# Substitutions in a nanobody against a viral RNA polymerase

The target is a DNA-directed RNA polymerase from a viral metagenome, possibly a single domain of it.

Target sequence: MDLHPEVKPIFRNEVNDALKQPRITMPFFTKYEFVVLMSARAQQIAEGSKPLVSLDGLRTSDPRFLDRVVRREIEQRKLPYLIRRQLPSGLSEYWSAQELELIW

Starting nanobody, numbered sequentially along the chain: QVQLQESGGGLVQAGGSLRLSCAAAGRTSSILLIGWFRQAPGKEREFVGTMIWKRGSTYYADSVKGRFIISRDNAKNTVYLQMNSLKPEDTAVYYCAAIDDSIEYPSDFRYWGQGTQVTVSS

In silico complex, binder last:
């Protein structure tokens, strides 16, 4: 099964009913979903958005600094992104990024 | 590559308990998810539950939540499925399965054991 998620900021009221639908996929990020979310959020921080987590223990001189910040944001379930999974049936599942677990 | 071997299946009366074991061998440091599936005769294979290898967090299908517990022996590469309050509908061949760090989709369990039969009599 090849899923191509959309990763977008969510407006709570627009997606609440979709987020309540039964799901058949597992509550884990795909690798593609993780990479897209990481890239989008890192770009927002690079453009001046404030991190939603403590930066303790992170070094700004680290070439992977932004990636580490965003990973922490994902692990602490701070990011309000919507992920859409298009199923083989043509229907879609919607997941909040806060509902999904990293397995890496 | 990872090799998986189940054990502990058998016959048990409804309401009883049984513990399955899954021994992992090979490149076990590459495992991301390990878990359990089951297949009753004439039915599709069904997800039972999984454990995130790195953190030990578990996730279960609704049909078994609260009755089945996945655990891991820290000193051994062995995962257990403790099955409590068993029902006749739990009768199936139970498979251990794993995903390693090469996967794109966390539903694509790549490694499978040979299965162990669990029969729950009424």
């Amino acid at each position: 099964m090849d899923l191509h998620p959309e990763v977008k900021p969510i407006f709570r009221n627009e997606v609440n009913d979709a987020l309540k639908q039964p799901r058949i996929t597992m509550p884990f990020f795909t690798k593609y979903e993780f990479v897209v979310l990481m890239s989008a959020r890192a770009q927002q921080i690079a453009e001046g958005s404030k991190p939603l987590v403590s930066l303790d223990g992170l070094r700004t001189s680290d070439p992977r600094f932004l990636d580490r910040v965003v990973r922490r944001e994902i692990e602490q379930r701070k990011l309000p992104y919507l992920i859409r999974r298009q199923l083989p049936s043509g229907l879609s599942e919607y997941w909040s990024a806060q509902e999904l677990e990293l397995i890496w | 590559q990872v090799q998986l071997q189940e054990s502990g299946g058998g016959l048990v009366q409804a309401g009883g308990s049984l513990r399955l074991s899954c021994a992992a061998a090979g490149r076990t440091s590459s495992i991301l998810l390990i878990g359990w599936f089951r297949q009753a005769p004439g039915k599709e294979r069904e997800f039972v539950g999984t454990m995130i290898w790195k953190r030990g967090s578990t996730y279960y299908a609704d049909s078994v939540k609260g009755r089945f517990i996945i655990s891991r022996d820290n000193a051994k590469n062995t995962v257990y499925l403790q099955m409590n309050s068993l029902k006749p509908e739990d009768t199936a061949v139970y498979y251990c399965a794993a995903i390693d760090d090469s996967i794109e989709y966390p539903s694509d369990f790549r490694y499978w054991g040979q299965g162990t039969q669990v029969t729950v009599s009424s």

All structures and binding effects here are computed predictions, not measurements.

## Tyrosine 59 to aspartate, serine 107 to alanine

What do these two substitutions do to the predicted strength of the complex?

Result: They weaken it greatly, so the starting design remains the reference. The binder's Tyr59, in CDR2, rests on target Pro27, while its Ser107, in CDR3, grazes target Met26. The candidate cannot be placed reliably. Trading a ring for a charge beside proline may be the cost, but neither substitution is isolated.

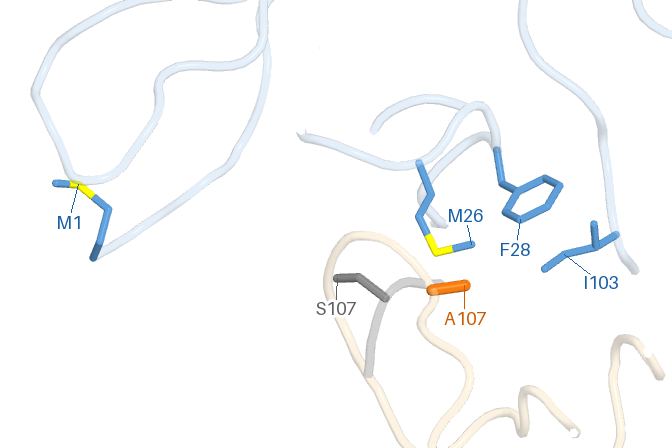
Serine 107 to alanine near target Met26 and Phe28, with the old side chain gray, the new one orange and target residues blue. Only one of the repeated predictions is pictured each time, with dashes for its possible hydrogen bonds; the discussion ignores those that don't recur across predictions.

## Leucine 33 to tyrosine, aspartate 101 to glutamine

True or false: this candidate is predicted to outperform the reference in binding.

Result: False, it would underperform badly and is dropped. Leu33 in CDR1 lies against target Phe28 and Ile103, whereas Asp101 in CDR3 has no lasting contact. No dependable binding arrangement emerges, possibly because tyrosine is too bulky for leucine's place.

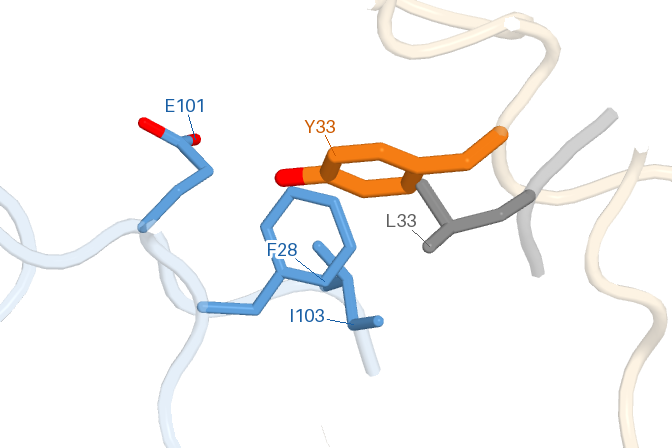
Leucine 33 to tyrosine, with target Phe28, Glu101 and Ile103.

## Lysine 54 to valine, tyrosine 105 to methionine

Is this candidate a predicted improvement over the reference?

Result: No, it is on par and is not kept. Valine removes a CDR2 positive charge near target Arg71. In CDR3, methionine retains tyrosine's contact with target Thr30 and adds Leu3. These apparent gains bring no net benefit.

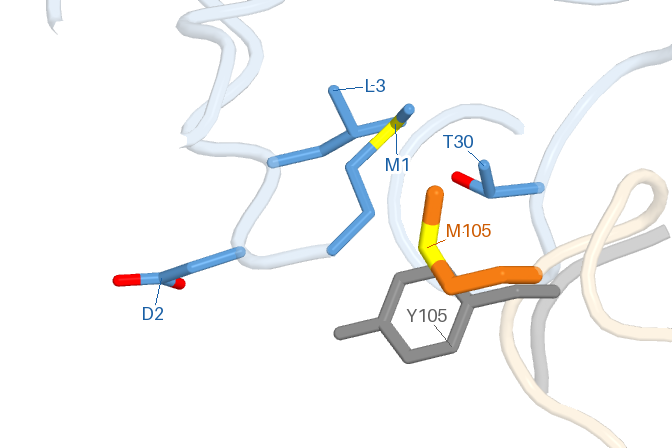
Tyrosine 105 to methionine, with target Leu3 and Thr30.

## Isoleucine 52 to valine, tyrosine 105 to glutamine

Is this candidate modelled as a stronger or weaker binder than the reference?

Result: Stronger, and both substitutions carry forward. In CDR2, Val52 meets target Phe28, Glu101 and Ile103, as isoleucine does, while the binder's Gln105 only skims target Thr30 and the target's N-terminus. The binder's Ser57 and Tyr59 gain hydrogen bonds to target Glu101, suggesting that CDR2 settles more favorably.

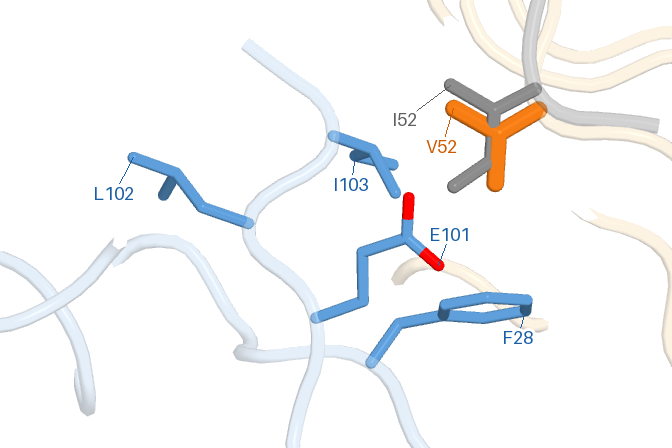
Isoleucine 52 to valine, with target Phe28, Glu101 and Ile103.

## Serine 102 to asparagine

For predicted binding, is serine 102 to asparagine an upgrade or a downgrade?

Result: Neither; it is a sideways move, and serine stays. This CDR3 residue loses only a glancing contact with target Lys31, which probably contributes little.

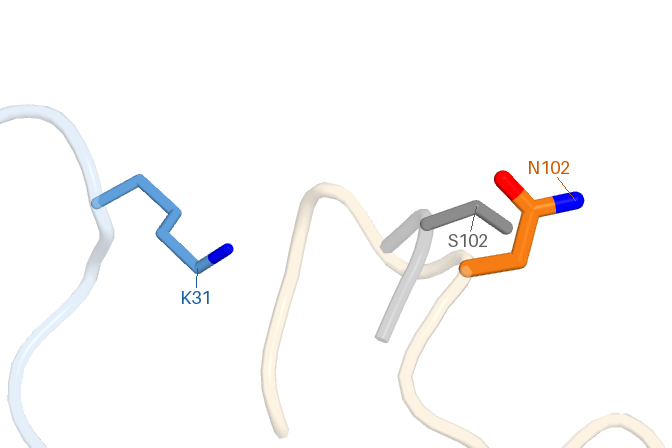
Serine 102 to asparagine, with target Lys31.

## Serine 57 to aspartate, aspartate 101 to arginine

What does this pair do to the computed strength of the complex?

Result: It weakens it sharply, and the reference stands. The binder's Ser57 hydrogen-bonds to target Glu101, and the backbone of its Asp101 to target Lys31. The candidate has no trustworthy structure, but each substitution could bring like charges together.

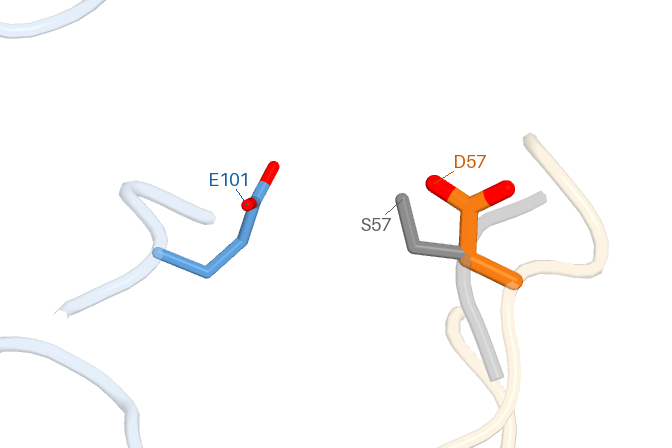
Serine 57 to aspartate, with target Glu101.

## Arginine 55 to tyrosine, serine 57 to tyrosine

True or false: this CDR2 candidate is expected to bind better than the reference.

Result: False, it would fall far short and is discarded. The binder's Arg55 forms a salt bridge with target Glu101 and a hydrogen bond to the Leu102 backbone; its Ser57 also bonds to that glutamate. Two large rings may disrupt this network, though the candidate's placement is too uncertain to tell.

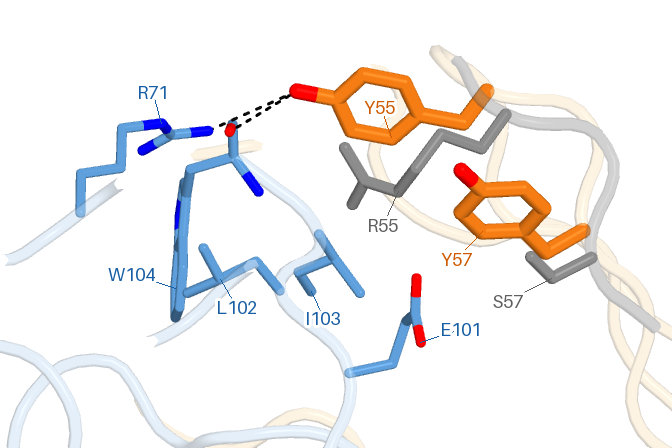
Arginine 55 and serine 57 to tyrosine, with target Arg71, Glu101 and Leu102.

## Isoleucine 99 to threonine, glutamate 104 to arginine

Is this CDR3 candidate an improvement in predicted binding?

Result: Yes, a large one, and it becomes the reference. Binder position 99 makes no steady contact either way. The binder's Glu104 pairs backbone to backbone with target Lys31; Arg104 instead pairs with target Met26, lies along Thr25 and Arg85 despite the like charge, and hydrogen-bonds to the Gln86 backbone.

Meanwhile the binder's Asp101 gains a salt bridge to target Lys31, its Ser102 engages target Thr30 and the Lys31 backbone, and its Pro106 leaves target Phe28 and Thr30. This reseating of CDR3 probably explains the gain, though either substitution may contribute.

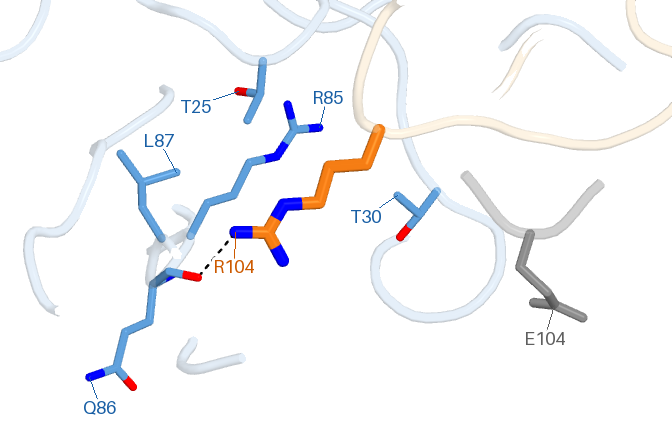
Glutamate 104 to arginine, the old binder overlaid on the new pose, with target Thr25, Arg85 and Gln86.

## Leucine 33 to valine, aspartate 101 to proline

Is this candidate predicted to be a stronger or weaker binder?

Result: Much weaker, so it is set aside. Like leucine, the binder's Val33 reaches target Phe28 and Ile103, but its Pro101 cannot form the salt bridge to target Lys31. The nanobody shifts, and its Ser102 loses its hold despite new packing elsewhere. Proline's rigidity and valine's shorter reach could both matter.

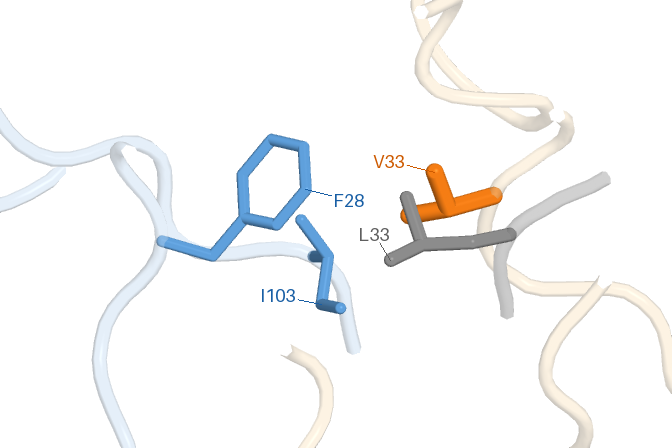
Leucine 33 to valine, with target Phe28 and Ile103.

## Threonine 50 to serine, tyrosine 59 to phenylalanine

What do these CDR2 substitutions do to the modelled strength of the complex?

Result: They weaken it and are not kept. Lacking threonine's methyl group, the binder's Ser50 scarcely reaches target Phe28. Its Phe59 retains target Pro27 and adds Met26, but loses Phe28 and has no hydroxyl for Glu101. Binder Val52 also leaves target Phe28, so thinner packing and the missing hydrogen bond are plausible causes.

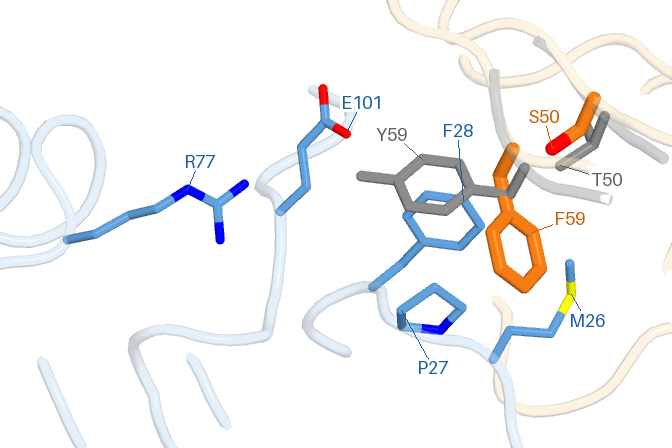
Tyrosine 59 to phenylalanine and threonine 50 to serine, with target Pro27, Phe28 and Glu101.

## Tyrosine 59 to isoleucine, isoleucine 103 to glutamine

True or false: this candidate would beat the reference in predicted binding.

Result: False, it would underperform, and the reference holds. The binder's Ile59 still covers target Pro27 and Phe28 but cannot hydrogen-bond to Glu101. CDR3 residue 103 trades target Met26 for Lys31, and binder Asp101 loses its salt bridge. New contacts elsewhere apparently fail to compensate.

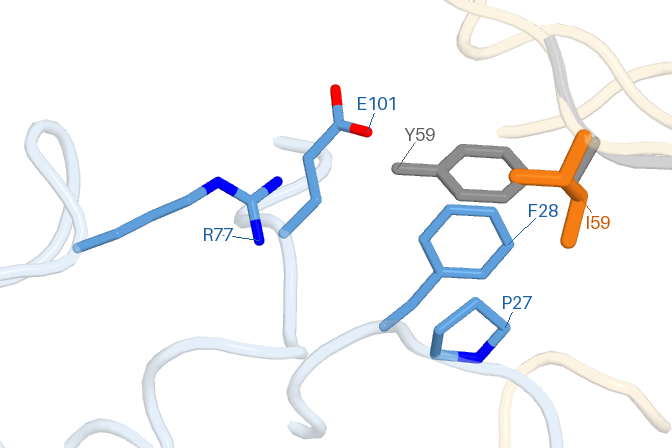
Tyrosine 59 to isoleucine, with target Pro27, Phe28 and Glu101.

## Glutamine 105 to tyrosine

Is glutamine 105 to tyrosine a predicted improvement over the reference?

Result: Yes, and it carries forward. Glutamine only brushes target Met26, whereas tyrosine lies against Ile24 and Thr25, probably burying more surface. This restores the starting residue, but with new partners in place of target Thr30: a side chain's value can depend on how its loop sits.

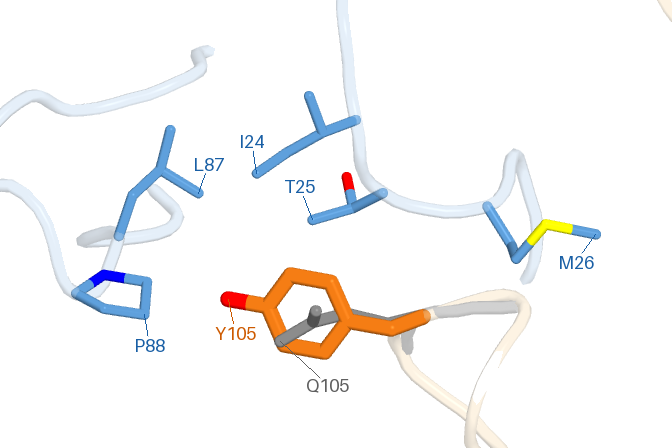
Glutamine 105 to tyrosine, with target Ile24, Thr25 and Met26.

## Valine 52 to leucine, serine 102 to methionine

Is this candidate expected to bind more strongly or more weakly?

Result: Far more weakly, and it is dropped. The binder's Leu52 keeps valine's partners. Its Met102 meets target Lys31, Ile103 and Trp104, but gives up serine's contact with Thr30 and hydrogen bond to the Lys31 backbone. Losing that small polar anchor may hurt, as may leucine's different shape.

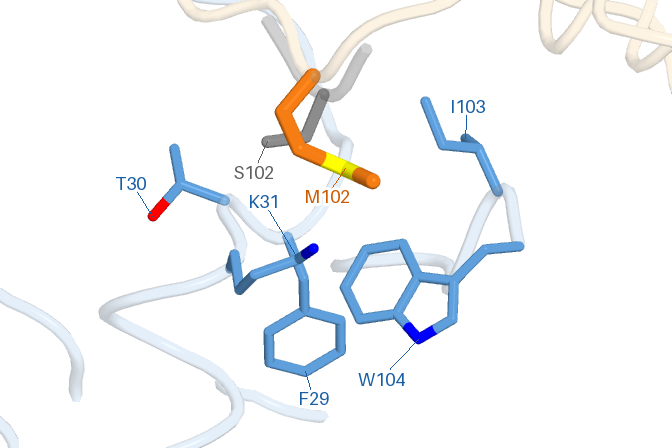
Serine 102 to methionine, with target Thr30, Lys31, Ile103 and Trp104.

## Valine 52 to threonine

For computed binding, is valine 52 to threonine an upgrade or a downgrade?

Result: Neither, so valine stays. The similarly shaped threonine preserves the packing and adds a hydrogen bond to target Glu101. However, binder Arg55 loses its links to target Glu101 and Leu102, so gains and losses may cancel.

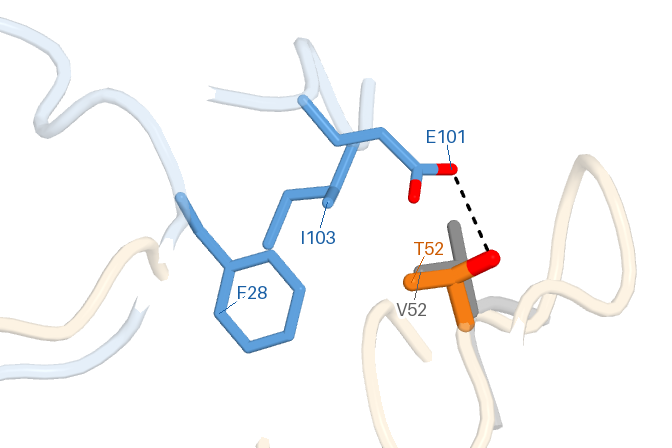
Valine 52 to threonine, with target Phe28, Glu101 and Ile103.

## Arginine 104 to proline

What does arginine 104 to proline do to the predicted strength of the complex?

Result: It weakens it, and arginine is retained. Proline stays against target Thr25 and Met26 and adds Thr30, but no longer reaches Arg85 or Gln86. This suggests that arginine's length and hydrogen bonding are worth the nearby like charge.

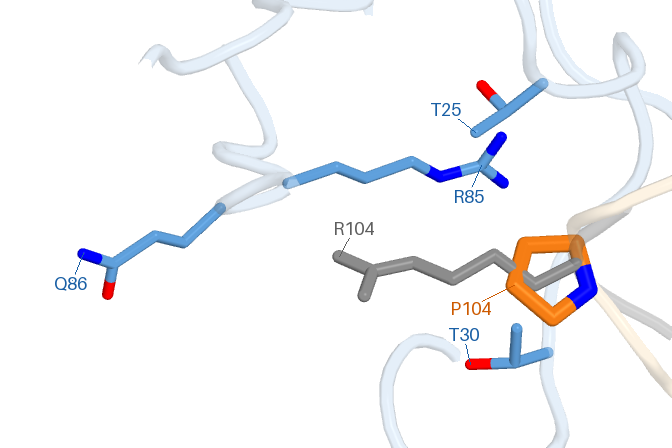
Arginine 104 to proline, with target Thr25, Thr30, Arg85 and Gln86.

## Leucine 32 to threonine, tyrosine 105 to isoleucine

True or false: this candidate is modelled to outperform the reference.

Result: False, it would trail by a wide margin and is discarded. In CDR1, Leu32 touches target Ile103 and Trp104, while threonine keeps only Ile103. The binder's Ile105 hardly reaches tyrosine's partners, target Ile24 and Thr25. Reduced packing at both sites is the likely cost.

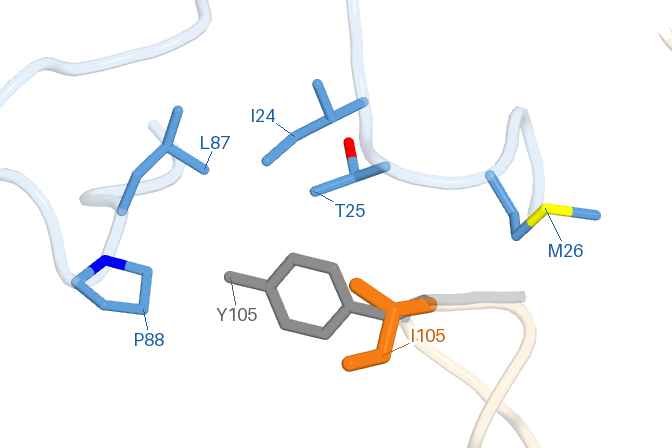
Tyrosine 105 to isoleucine, with target Ile24, Thr25 and Met26.

## Lysine 54 to arginine, serine 102 to aspartate

Is this candidate an improvement in expected binding?

Result: No, it is on par, and the reference is unchanged. The binder's Lys54 sits near target Arg71, whereas arginine grazes Ile103 and Trp104. Its Asp102 preserves serine's contact with target Thr30 and bond to the Lys31 backbone, which may explain the tie.

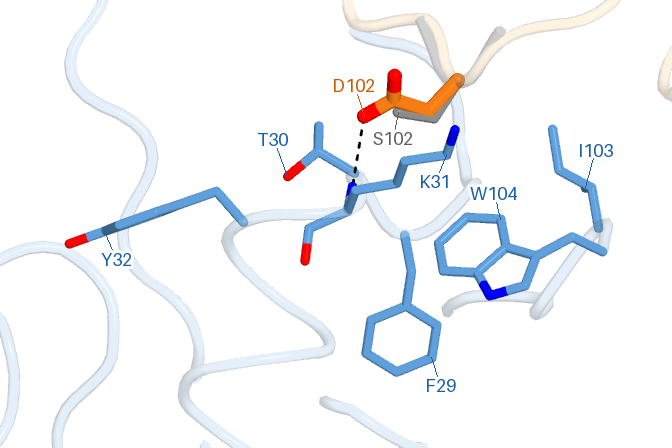
Serine 102 to aspartate, with target Thr30 and Lys31.

## Valine 52 to isoleucine, arginine 110 to glutamine

Is this candidate computed to be a stronger or weaker binder?

Result: Neither, it is about level and is not adopted. The binder's Ile52 has valine's partners, though its Ser57 loses the hydrogen bond to target Glu101. CDR3 position 110 makes no lasting contact with either side chain.

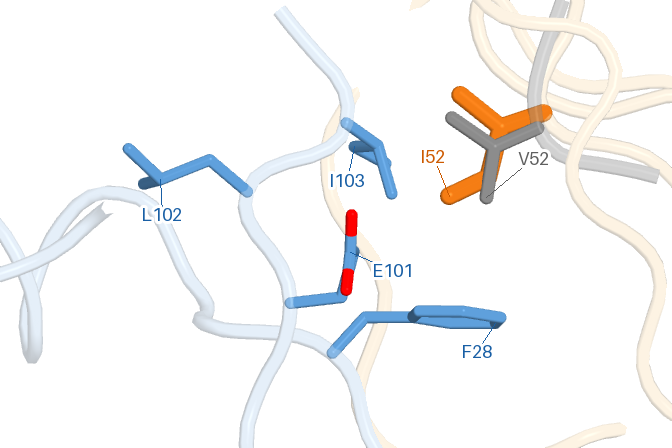
Valine 52 to isoleucine, with target Phe28, Glu101 and Ile103.

## Leucine 32 to arginine, tyrosine 105 to aspartate

For predicted binding, is this candidate an upgrade or a downgrade?

Result: A steep downgrade, and it is not kept. The binder's Arg32 still touches target Ile103 and Trp104 but brings positive charge near Lys31. Its Asp105 loses the ring's packing against target Ile24 and Thr25. Both changes plausibly hurt, despite a new salt bridge from binder Arg55 to target Glu75.

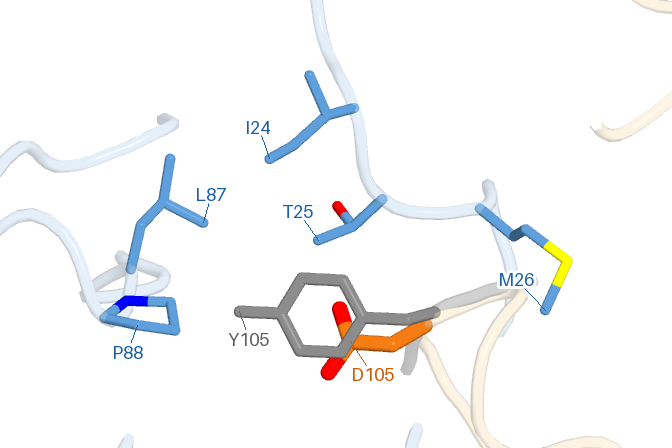
Tyrosine 105 to aspartate, with target Ile24, Thr25 and Met26.

## What does this target want from a binder?

The best design carries isoleucine 52 to valine, isoleucine 99 to threonine and glutamate 104 to arginine. It is predicted to bind far better than the start, with a confidently modelled interface.

Final sequence: QVQLQESGGGLVQAGGSLRLSCAAAGRTSSILLIGWFRQAPGKEREFVGTMVWKRGSTYYADSVKGRFIISRDNAKNTVYLQMNSLKPEDTAVYYCAATDDSIRYPSDFRYWGQGTQVTVSS

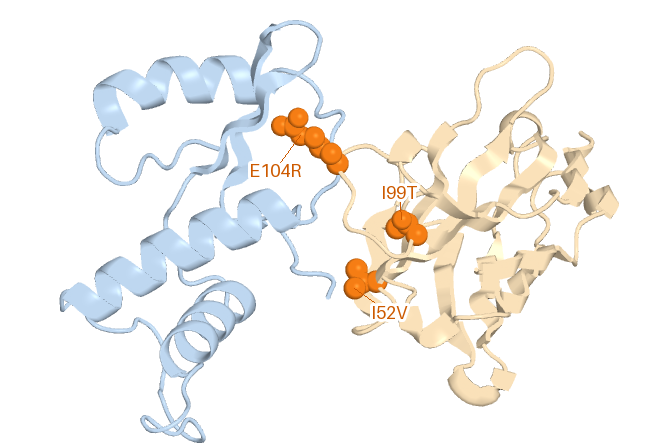
The whole final complex, target pale blue and binder pale orange, with side chains that differ from the start as orange spheres.

The predictions favor nonpolar cover for target Phe28, Ile103 and Trp104, supplied by the binder's Leu32, Leu33, Thr50 and a beta-branched residue at 52. Beside this patch, they favor polar partners for target Glu101: the binder's Arg55, Ser57 and Tyr59.

In CDR3, they favor Asp101 facing target Lys31, a small polar residue at 102, and Ile103 against target Met26. Single substitutions give the clearest support to the binder's long Arg104, reaching target Arg85 and Gln86, and, with that in place, its aromatic Tyr105 against target Ile24 and Thr25.

The predictions disfavor like charges beside target Lys31 or Glu101, reduced packing around target Phe28, and tyrosine or methionine replacing the binder's Leu33, Ser57 or Ser102 in the forms tried. These warnings come from paired substitutions, so each one's share remains uncertain.